Changing a nanobody against an Anaerostipes HTH domain-containing protein

The target, an HTH domain-containing protein from Anaerostipes (possibly one domain of it): MKRRSTEIMQAILRSKENDISAKQFMSRYDISRRTLKNDINEINDFLKTISMEEILITEDGSFKFGGGCLTEKQ

The starting nanobody, numbered sequentially along its chain: QVQLVESGGGLVQPGGSLRLSCAASRSVSRFVYMGWYRQAPGKERESVASHYVLGPIEYADSVKGRFTISRDNAKNTVYLQMNSLKPEDTAVYYCTTREMSRRSNSWGQGTQVTVSS

Folding the sequences together gives this model.
């Protein structure tokens, strides 16, 4: 997984107050919305491998866990 | 809002083992943080084991090599395996978790562990 995607994932998962937005990442990394979405897709592929729910971008540009995921014995 | 219920505590002799369970009312696949704390009478609550999902598992020095934290997504449960128990491990053990974008942890009511001959 790309370094940028790793950094974005870590920032989102460590957030304690829903204060992280898509706009902040686009400005911080100088990337388009399409590029950010591609990064989120890469992050979600990784999250699936560790049995975590996927991350969704909300309509207001914040992040949340989505629906359920398939569970596996660890 | 997440409900956590600990179980598996009890009275055990020194050198014995116990496995604590923490049943969650939501999927453990949503927990970015899972931990076990303990509080002995007259003492402050202390961290025993903790796991941030992208980081290493951390243990208190006093329990390293003896205690193991884990989770089972299918059973929606977090575990603490406790081996080689000592009288100083006697305490109420609390499960704690946090979801993404939450300011504070959720806590269980605790389960008593007593290590005595």
């Amino acid at each position: 997984m790309k370094r940028r995607s790793t950094e974005i994932m870590q920032a989102i998962l460590r957030s304690k107050e829903n204060d992280i937005s898509a706009k902040q990442f686009m400005s911080r990394y100088d990337i388009s919305r399409r590029t950010l979405k591609n990064d989120i897709n890469e992050i979600n592929d990784f999250l699936k491998t560790i049995s975590m729910e996927e991350i969704l971008i909300t309509e207001d540009g914040s992040f949340k866990f989505g629906g359920g995921c398939l569970t596996e014995k660890q | 809002q997440v409900q956590l219920v600990e179980s598996g505590g009890g009275l055990v002799q020194p050198g014995g083992s116990l496995r604590l369970s923490c049943a969650a009312s939501r999927s453990v696949s949503r927990f970015v943080y899972m931990g076990w704390y303990r509080q002995a009478p007259g003492k402050e609550r202390e961290s025993v084991a903790s796991h941030y999902v992208l980081g290493p598992i951390e243990y208190a020095d006093s329990v390293k090599g003896r205690f193991t934290i884990s989770r089972d997504n299918a059973k929606n449960t977090v575990y603490l395996q406790m081996n080689s128990l000592k009288p100083e491990d006697t305490a109420v053990y609390y499960c704690t978790t946090r979801e993404m974008s939450r300011r504070s942890n959720s806590w269980g009511q605790g389960t008593q562990v007593t290590v005595s001959s």

Every structure and outcome here was predicted by computer, and none was measured in a laboratory.

Following the change of binder tyrosine 52 to glutamate in CDR2, the complex showed improved predicted binding. The tyrosine had rested against target Arg14, whereas the glutamate formed a salt bridge with it. An opposite charge probably suited this helix arginine better than an aromatic ring did. The variant became the working design.

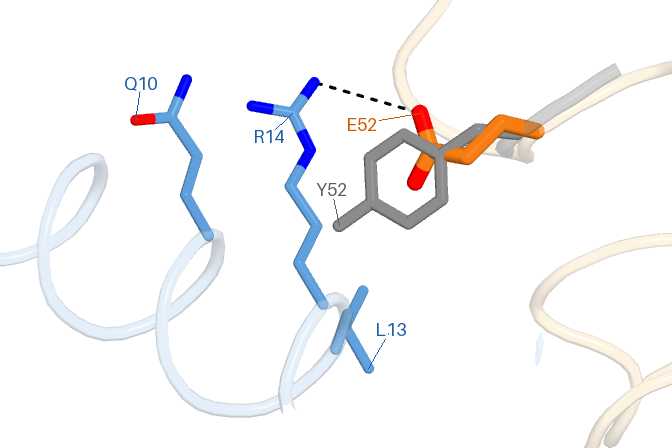
Tyrosine 52 to glutamate beside target Gln10, Leu13 and Arg14, with the old side chain gray, the new one orange and target residues blue. Throughout, dashed lines are the polar contacts of just the one model drawn; the discussion ignores those that don't recur across predictions.

Once binder arginine 102 was changed to proline in CDR3, the modelled interaction weakened greatly. The arginine had only grazed target Ser15 and Lys16, and the proline made no lasting contact. The effects appeared in its neighbors: binder Ser101 and Arg103 lost their backbone-to-backbone hydrogen bonds with target Ser15 and Lys16, and Ser101 left target Asn18. Binder Met100 and Arg103 found other contacts, but proline's rigid backbone seems to have bent the loop out of its preferred shape. The change was dropped.

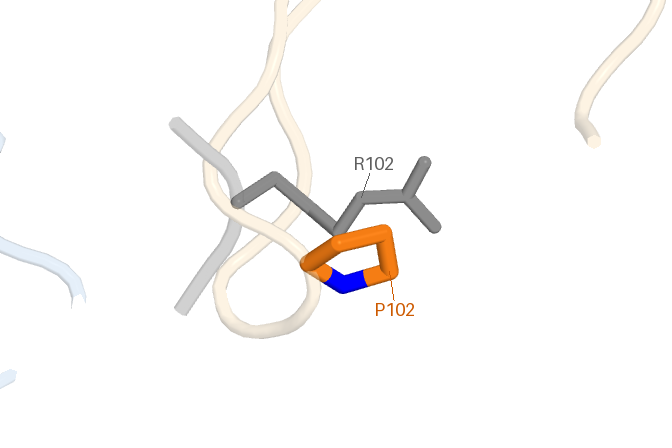
Arginine 102 to proline, with the old binder laid onto the new pose and no target residue near enough to draw.

Changing binder leucine 54 to glutamate in CDR2 rendered the nanobody far less potent at binding in the prediction. The leucine had nestled against Met9, Gln10 and Leu13 on a target helix, and without it the model could not place the binder reliably. Burying a charge against this largely hydrophobic patch was probably costly. Leucine stayed.

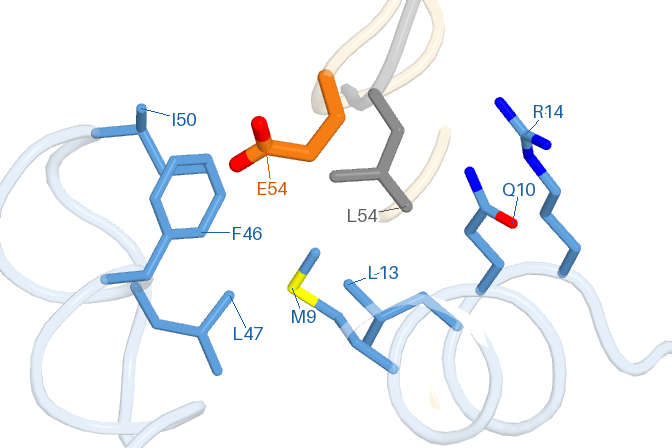
Leucine 54 to glutamate, laid onto the earlier design's pose, near target Met9, Gln10, Leu13 and Arg14.

With binder serine 29 changed to histidine in CDR1, computed binding was worse. The serine had touched target Met52 and hydrogen bonded to target Glu53. The histidine kept only the backbone pairing with Glu53 and turned to target Ser51, bonding to its backbone, while binder Asn73 lost its own bond there. The larger side chain apparently displaced an existing interaction, so serine was retained.

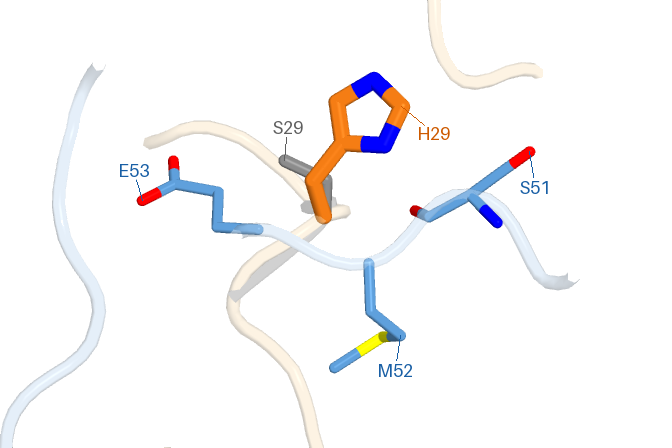
Serine 29 to histidine beside target Ser51, Met52 and Glu53.

The variant changing binder glutamate 52 to tryptophan showed sharply reduced predicted binding. The glutamate that had paired with target Arg14 was gone, and no dependable binding arrangement emerged. Since tyrosine had been tolerated here, lost charge alone seemed an incomplete explanation, and tryptophan's bulk may have added to the cost. Glutamate was kept.

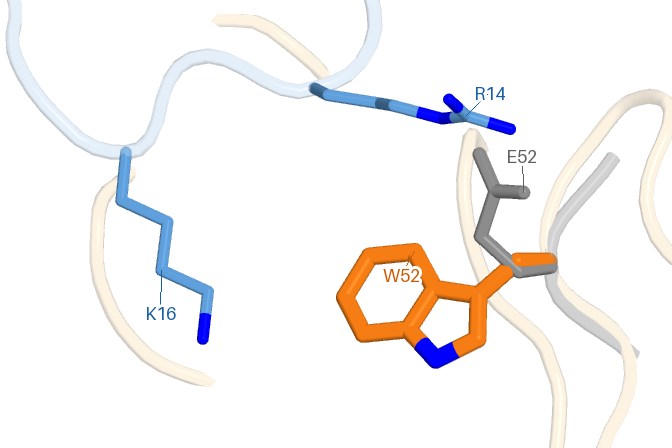
Glutamate 52 to tryptophan, laid onto the earlier design's pose, near target Arg14 and Lys16.

With binder arginine 26 changed to asparagine in CDR1 and methionine 100 to tryptophan in CDR3, the modelled grip was looser than before. Neither residue at position 26 engaged the target consistently. The tryptophan kept methionine's contacts with target Ile12, Phe63, Lys64 and Phe65, reached Leu13 and bonded to the Ile12 backbone, but binder Val32 lost touch with target Phe65. Crowding was a possible cause, although the two changes could not be separated. Neither was kept.

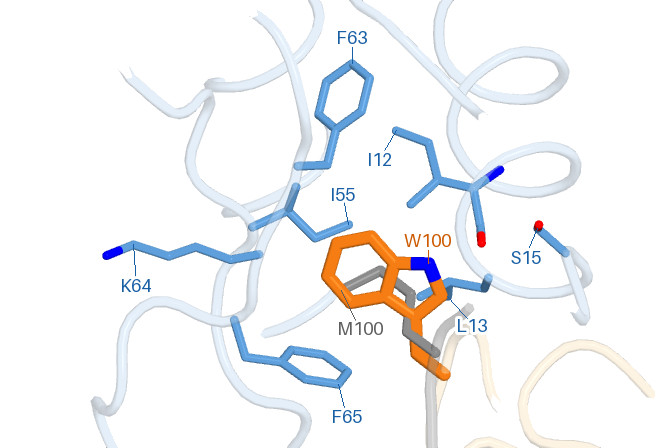
Methionine 100 to tryptophan among target Ile12, Leu13, Phe63, Lys64 and Phe65.

Following the change of binder serine 101 to tyrosine in CDR3, predicted binding improved. The tyrosine preserved serine's backbone pairing with target Ser15 and its contact with Asn18. It also lay against target Ser15, Glu17 and Phe63 and hydrogen bonded to the Phe63 backbone. A long ring with a polar tip could span the target's loop and strand, which seemingly outweighed the loss of binder Arg103's backbone bond with target Lys16. This became the working design.

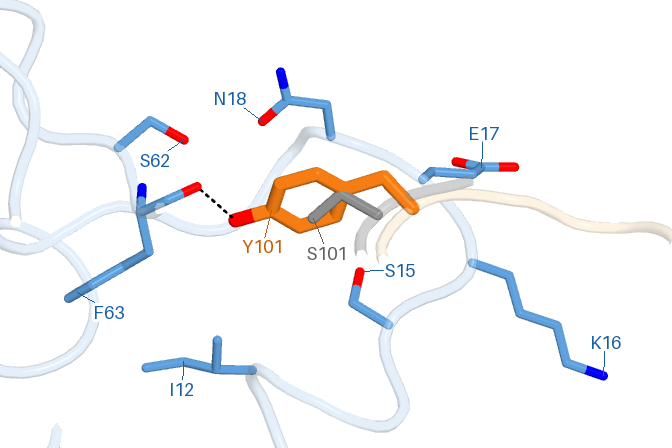
Serine 101 to tyrosine near target Ser15, Glu17, Asn18 and Phe63.

Once binder tyrosine 101 was changed to histidine, the computed interaction weakened. Histidine still touched target Glu17, Asn18 and Phe63, kept the backbone pairing with Ser15 and added a hydrogen bond to Asn18. However, it lost the close fit against Ser15 and the bond to the Phe63 backbone, probably because it was shorter. Tyrosine stayed.

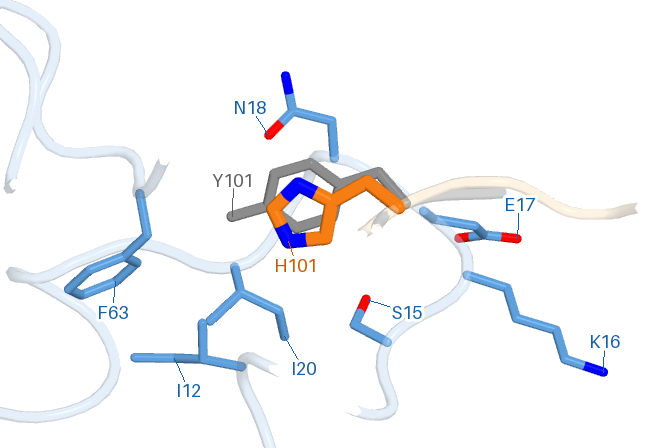
Tyrosine 101 to histidine near target Ser15, Glu17, Asn18 and Phe63.

Changing binder arginine 98 to lysine in CDR3 left predicted potency about the same. The arginine had only brushed target Lys16, and the lysine had no regular partner. Exchanging positive residues at such a marginal contact apparently mattered little, and the working design retained arginine.

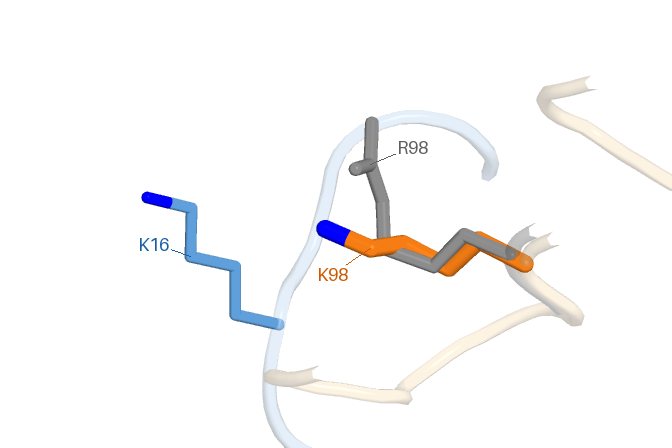
Arginine 98 to lysine near target Lys16.

With binder phenylalanine 31 changed to tyrosine in CDR1 and leucine 54 to glycine, modelled binding was much worse, and the binder's position became uncertain. The phenylalanine had scarcely met target Met52, whereas the leucine had covered target Met9, Gln10 and Leu13. Removing that hydrophobic side chain was the likelier cause, though neither change was tested alone. Both were discarded.

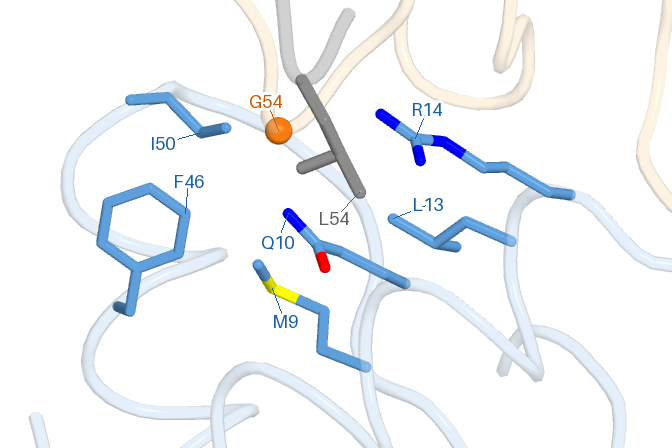
Leucine 54 to glycine near target Met9, Gln10, Leu13 and Phe46.

The variant changing binder leucine 54 to valine showed reduced predicted binding. Valine still met target Met9, Gln10 and Leu13 and also touched Arg14. Elsewhere, binder Glu52 and Arg71 gained contact with target Arg14 and Met52, respectively, while binder Ser27 lost a hydrogen bond to target Glu53. The shorter side chain may have filled the patch less snugly despite having similar neighbors. Leucine remained.

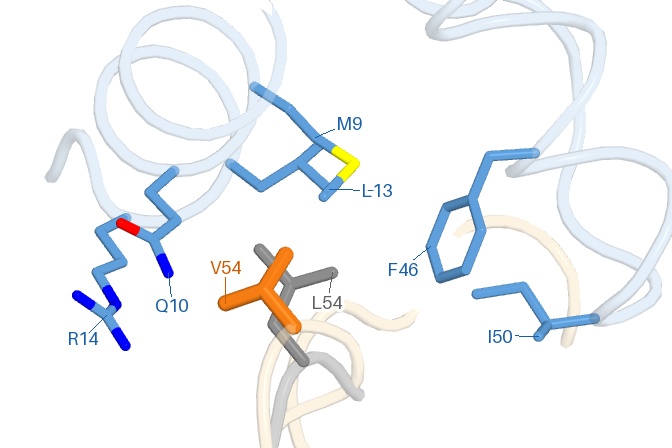
Leucine 54 to valine near target Met9, Gln10, Leu13 and Arg14.

With binder serine 27 changed to tyrosine in CDR1 and methionine 100 to asparagine, the computed grip was far looser, with no trustworthy placement of the binder. The serine had hydrogen bonded to target Glu53, and the methionine had leaned on target Ile12, Lys64 and Phe65. Either added bulk at 27 or a short polar group in methionine's greasy surroundings could have been responsible. Neither change was kept.

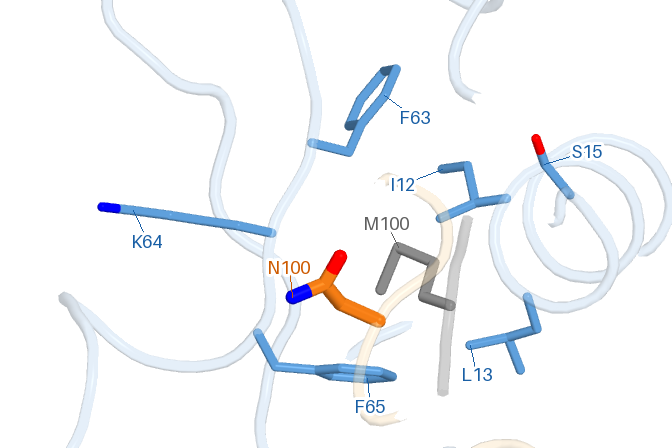
Methionine 100 to asparagine among target Ile12, Leu13, Lys64 and Phe65.

Following the changes of binder arginine 30 to threonine and phenylalanine 31 to leucine, both in CDR1, the complex showed improved predicted binding. Threonine kept the contacts with target Glu53 and Phe65 but gave up arginine's salt bridge to Glu53. Leucine, like phenylalanine, only skimmed target Met52. Binder Asn76 in the framework gained contact with target Leu70, and binder Ser27 lost its bond to target Glu53. Smaller side chains may have let the loop settle better, but the contacts did not clearly explain the gain or assign it to either change. Both entered the working design.

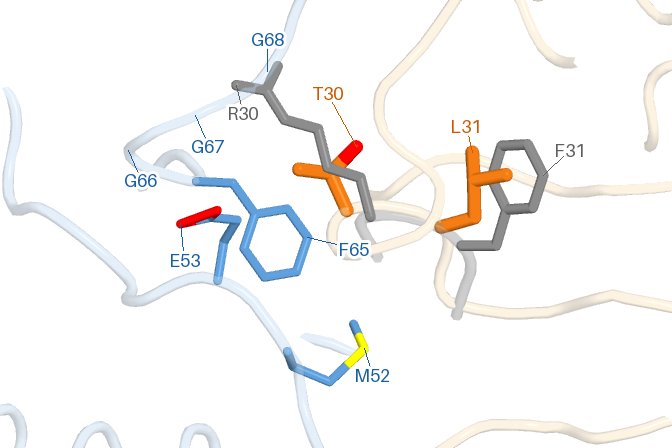
Arginine 30 to threonine and phenylalanine 31 to leucine near target Met52, Glu53 and Phe65.

Once binder arginine 26 was changed to leucine and tyrosine 101 to histidine, the modelled interaction weakened. Position 26 touched target Cys69 either way. Histidine gained a bond to the target's Ile12 backbone but lost tyrosine's contact with Ile20 and its bond to the Phe63 backbone. This echoed the earlier histidine result, although the leucine might also have contributed. The pair was dropped.

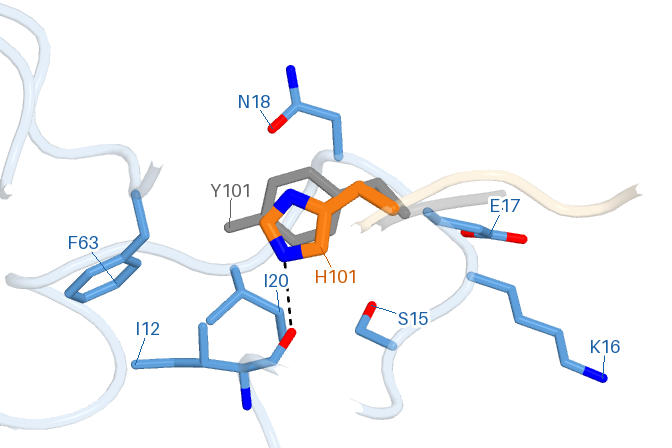
Tyrosine 101 to histidine near target Ile12, Ser15, Ile20 and Phe63.

Changing binder serine 29 to histidine and leucine 31 to threonine rendered the nanobody much less potent in the prediction. Position 29 lost its contact with target Met52 and its backbone pairing with Glu53, which it now merely grazed. Position 31 remained marginal, and binder Asn76 parted from target Leu70. Histidine had already been unfavorable alone, and the threonine may have further unsettled CDR1. Neither was adopted.

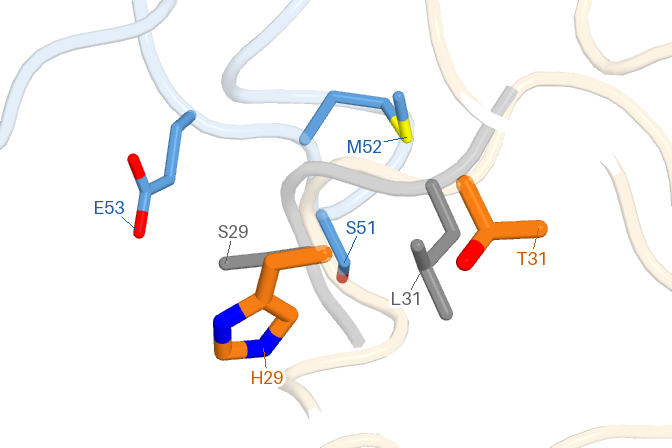
Serine 29 to histidine and leucine 31 to threonine near target Ser51, Met52 and Glu53.

With binder arginine 26 changed to proline and tyrosine 101 to phenylalanine, computed binding was far worse, and the model settled on no reliable complex. The arginine had rested on target Cys69, and phenylalanine lacked the hydroxyl that presumably linked tyrosine to the target's Phe63 backbone. Proline could also have distorted CDR1, so the cause stayed unresolved. Both changes were rejected.

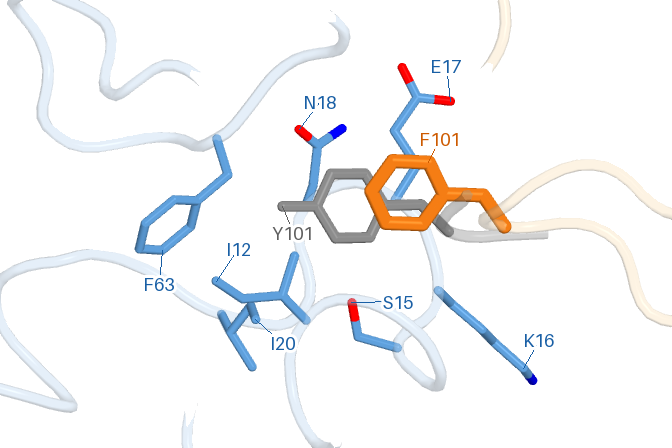
Tyrosine 101 to phenylalanine near target Ser15, Asn18, Ile20 and Phe63.

The variant changing binder leucine 54 to phenylalanine showed greatly reduced predicted binding and could not be positioned with confidence. Phenylalanine was hydrophobic too, but its broad, rigid ring probably did not fit where leucine had met target Met9, Gln10 and Leu13. Together with valine, this suggested that size and shape mattered as well as greasiness. Leucine stayed.

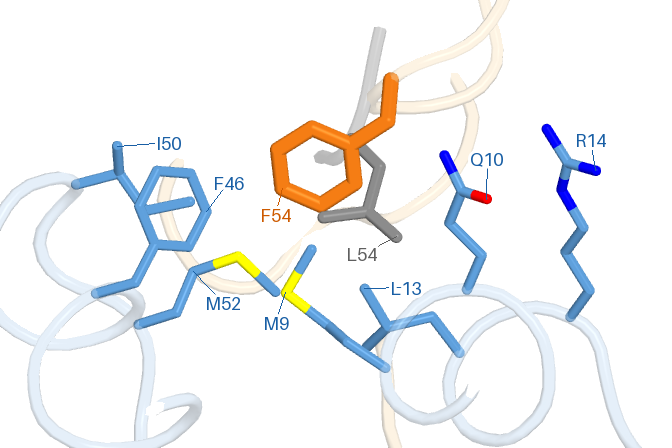
Leucine 54 to phenylalanine near target Met9, Leu13, Phe46 and Ile50.

With binder leucine 31 changed to alanine, the modelled grip was looser than before. Both residues made only glancing contact with target Met52, so the interface did not explain the loss. Leucine may have supported the loop's own shape, and it was retained.

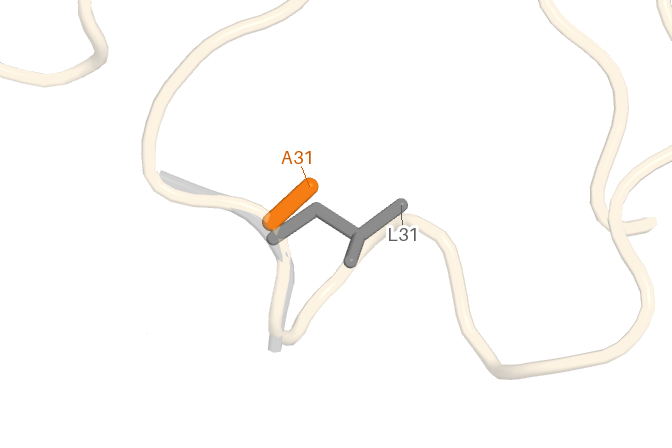
Leucine 31 to alanine, with no target residue near enough to draw.

Following the changes of binder valine 53 to isoleucine in CDR2 and arginine 102 to lysine, predicted binding was essentially unchanged. Isoleucine touched target Met52 as valine had, and lysine stayed at the fringe of target Ser15 and Lys16, although binder Val32 lost contact with target Leu13. These conservative changes seemed tolerated together but were not carried forward.

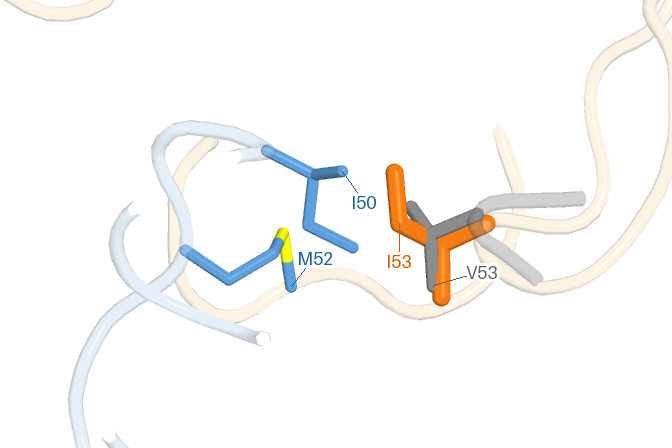
Valine 53 to isoleucine near target Ile50 and Met52.

The best design overall carried arginine 30 to threonine, phenylalanine 31 to leucine, tyrosine 52 to glutamate and serine 101 to tyrosine. Its interface was modelled with confidence, and its predicted binding was far better than that of the starting nanobody.

The final sequence: QVQLVESGGGLVQPGGSLRLSCAASRSVSTLVYMGWYRQAPGKERESVASHEVLGPIEYADSVKGRFTISRDNAKNTVYLQMNSLKPEDTAVYYCTTREMYRRSNSWGQGTQVTVSS

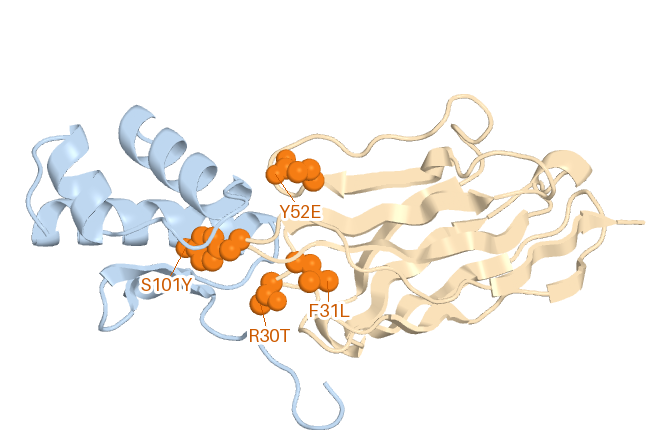
The whole final complex, with the target pale blue, the binder pale orange and the side chains that differ from the start as orange spheres.

Against the target's Met9 to Arg14 helix, the predictions favored leucine at binder position 54 and glutamate at 52, opposite Arg14. In CDR3 they favored tyrosine at 101, bridging the target's Ser15 loop and Phe63 backbone, and, less certainly, methionine at 100 against target Ile12 and Phe65. In CDR1 they favored a small serine at 29, paired with the target's Glu53 backbone, and threonine at 30 together with leucine at 31. Further support, never tested by substitution, came from binder Val32 against target Leu13 and Phe65, binder Arg103 paired with target Glu17, and framework Arg71 and Asn73 bonded to the target backbone around Ser51. The predictions argued against a charged, shorter or bulkier residue at binder position 54, tryptophan at 52, histidine at 29 or 101, alanine at 31 and proline at 102.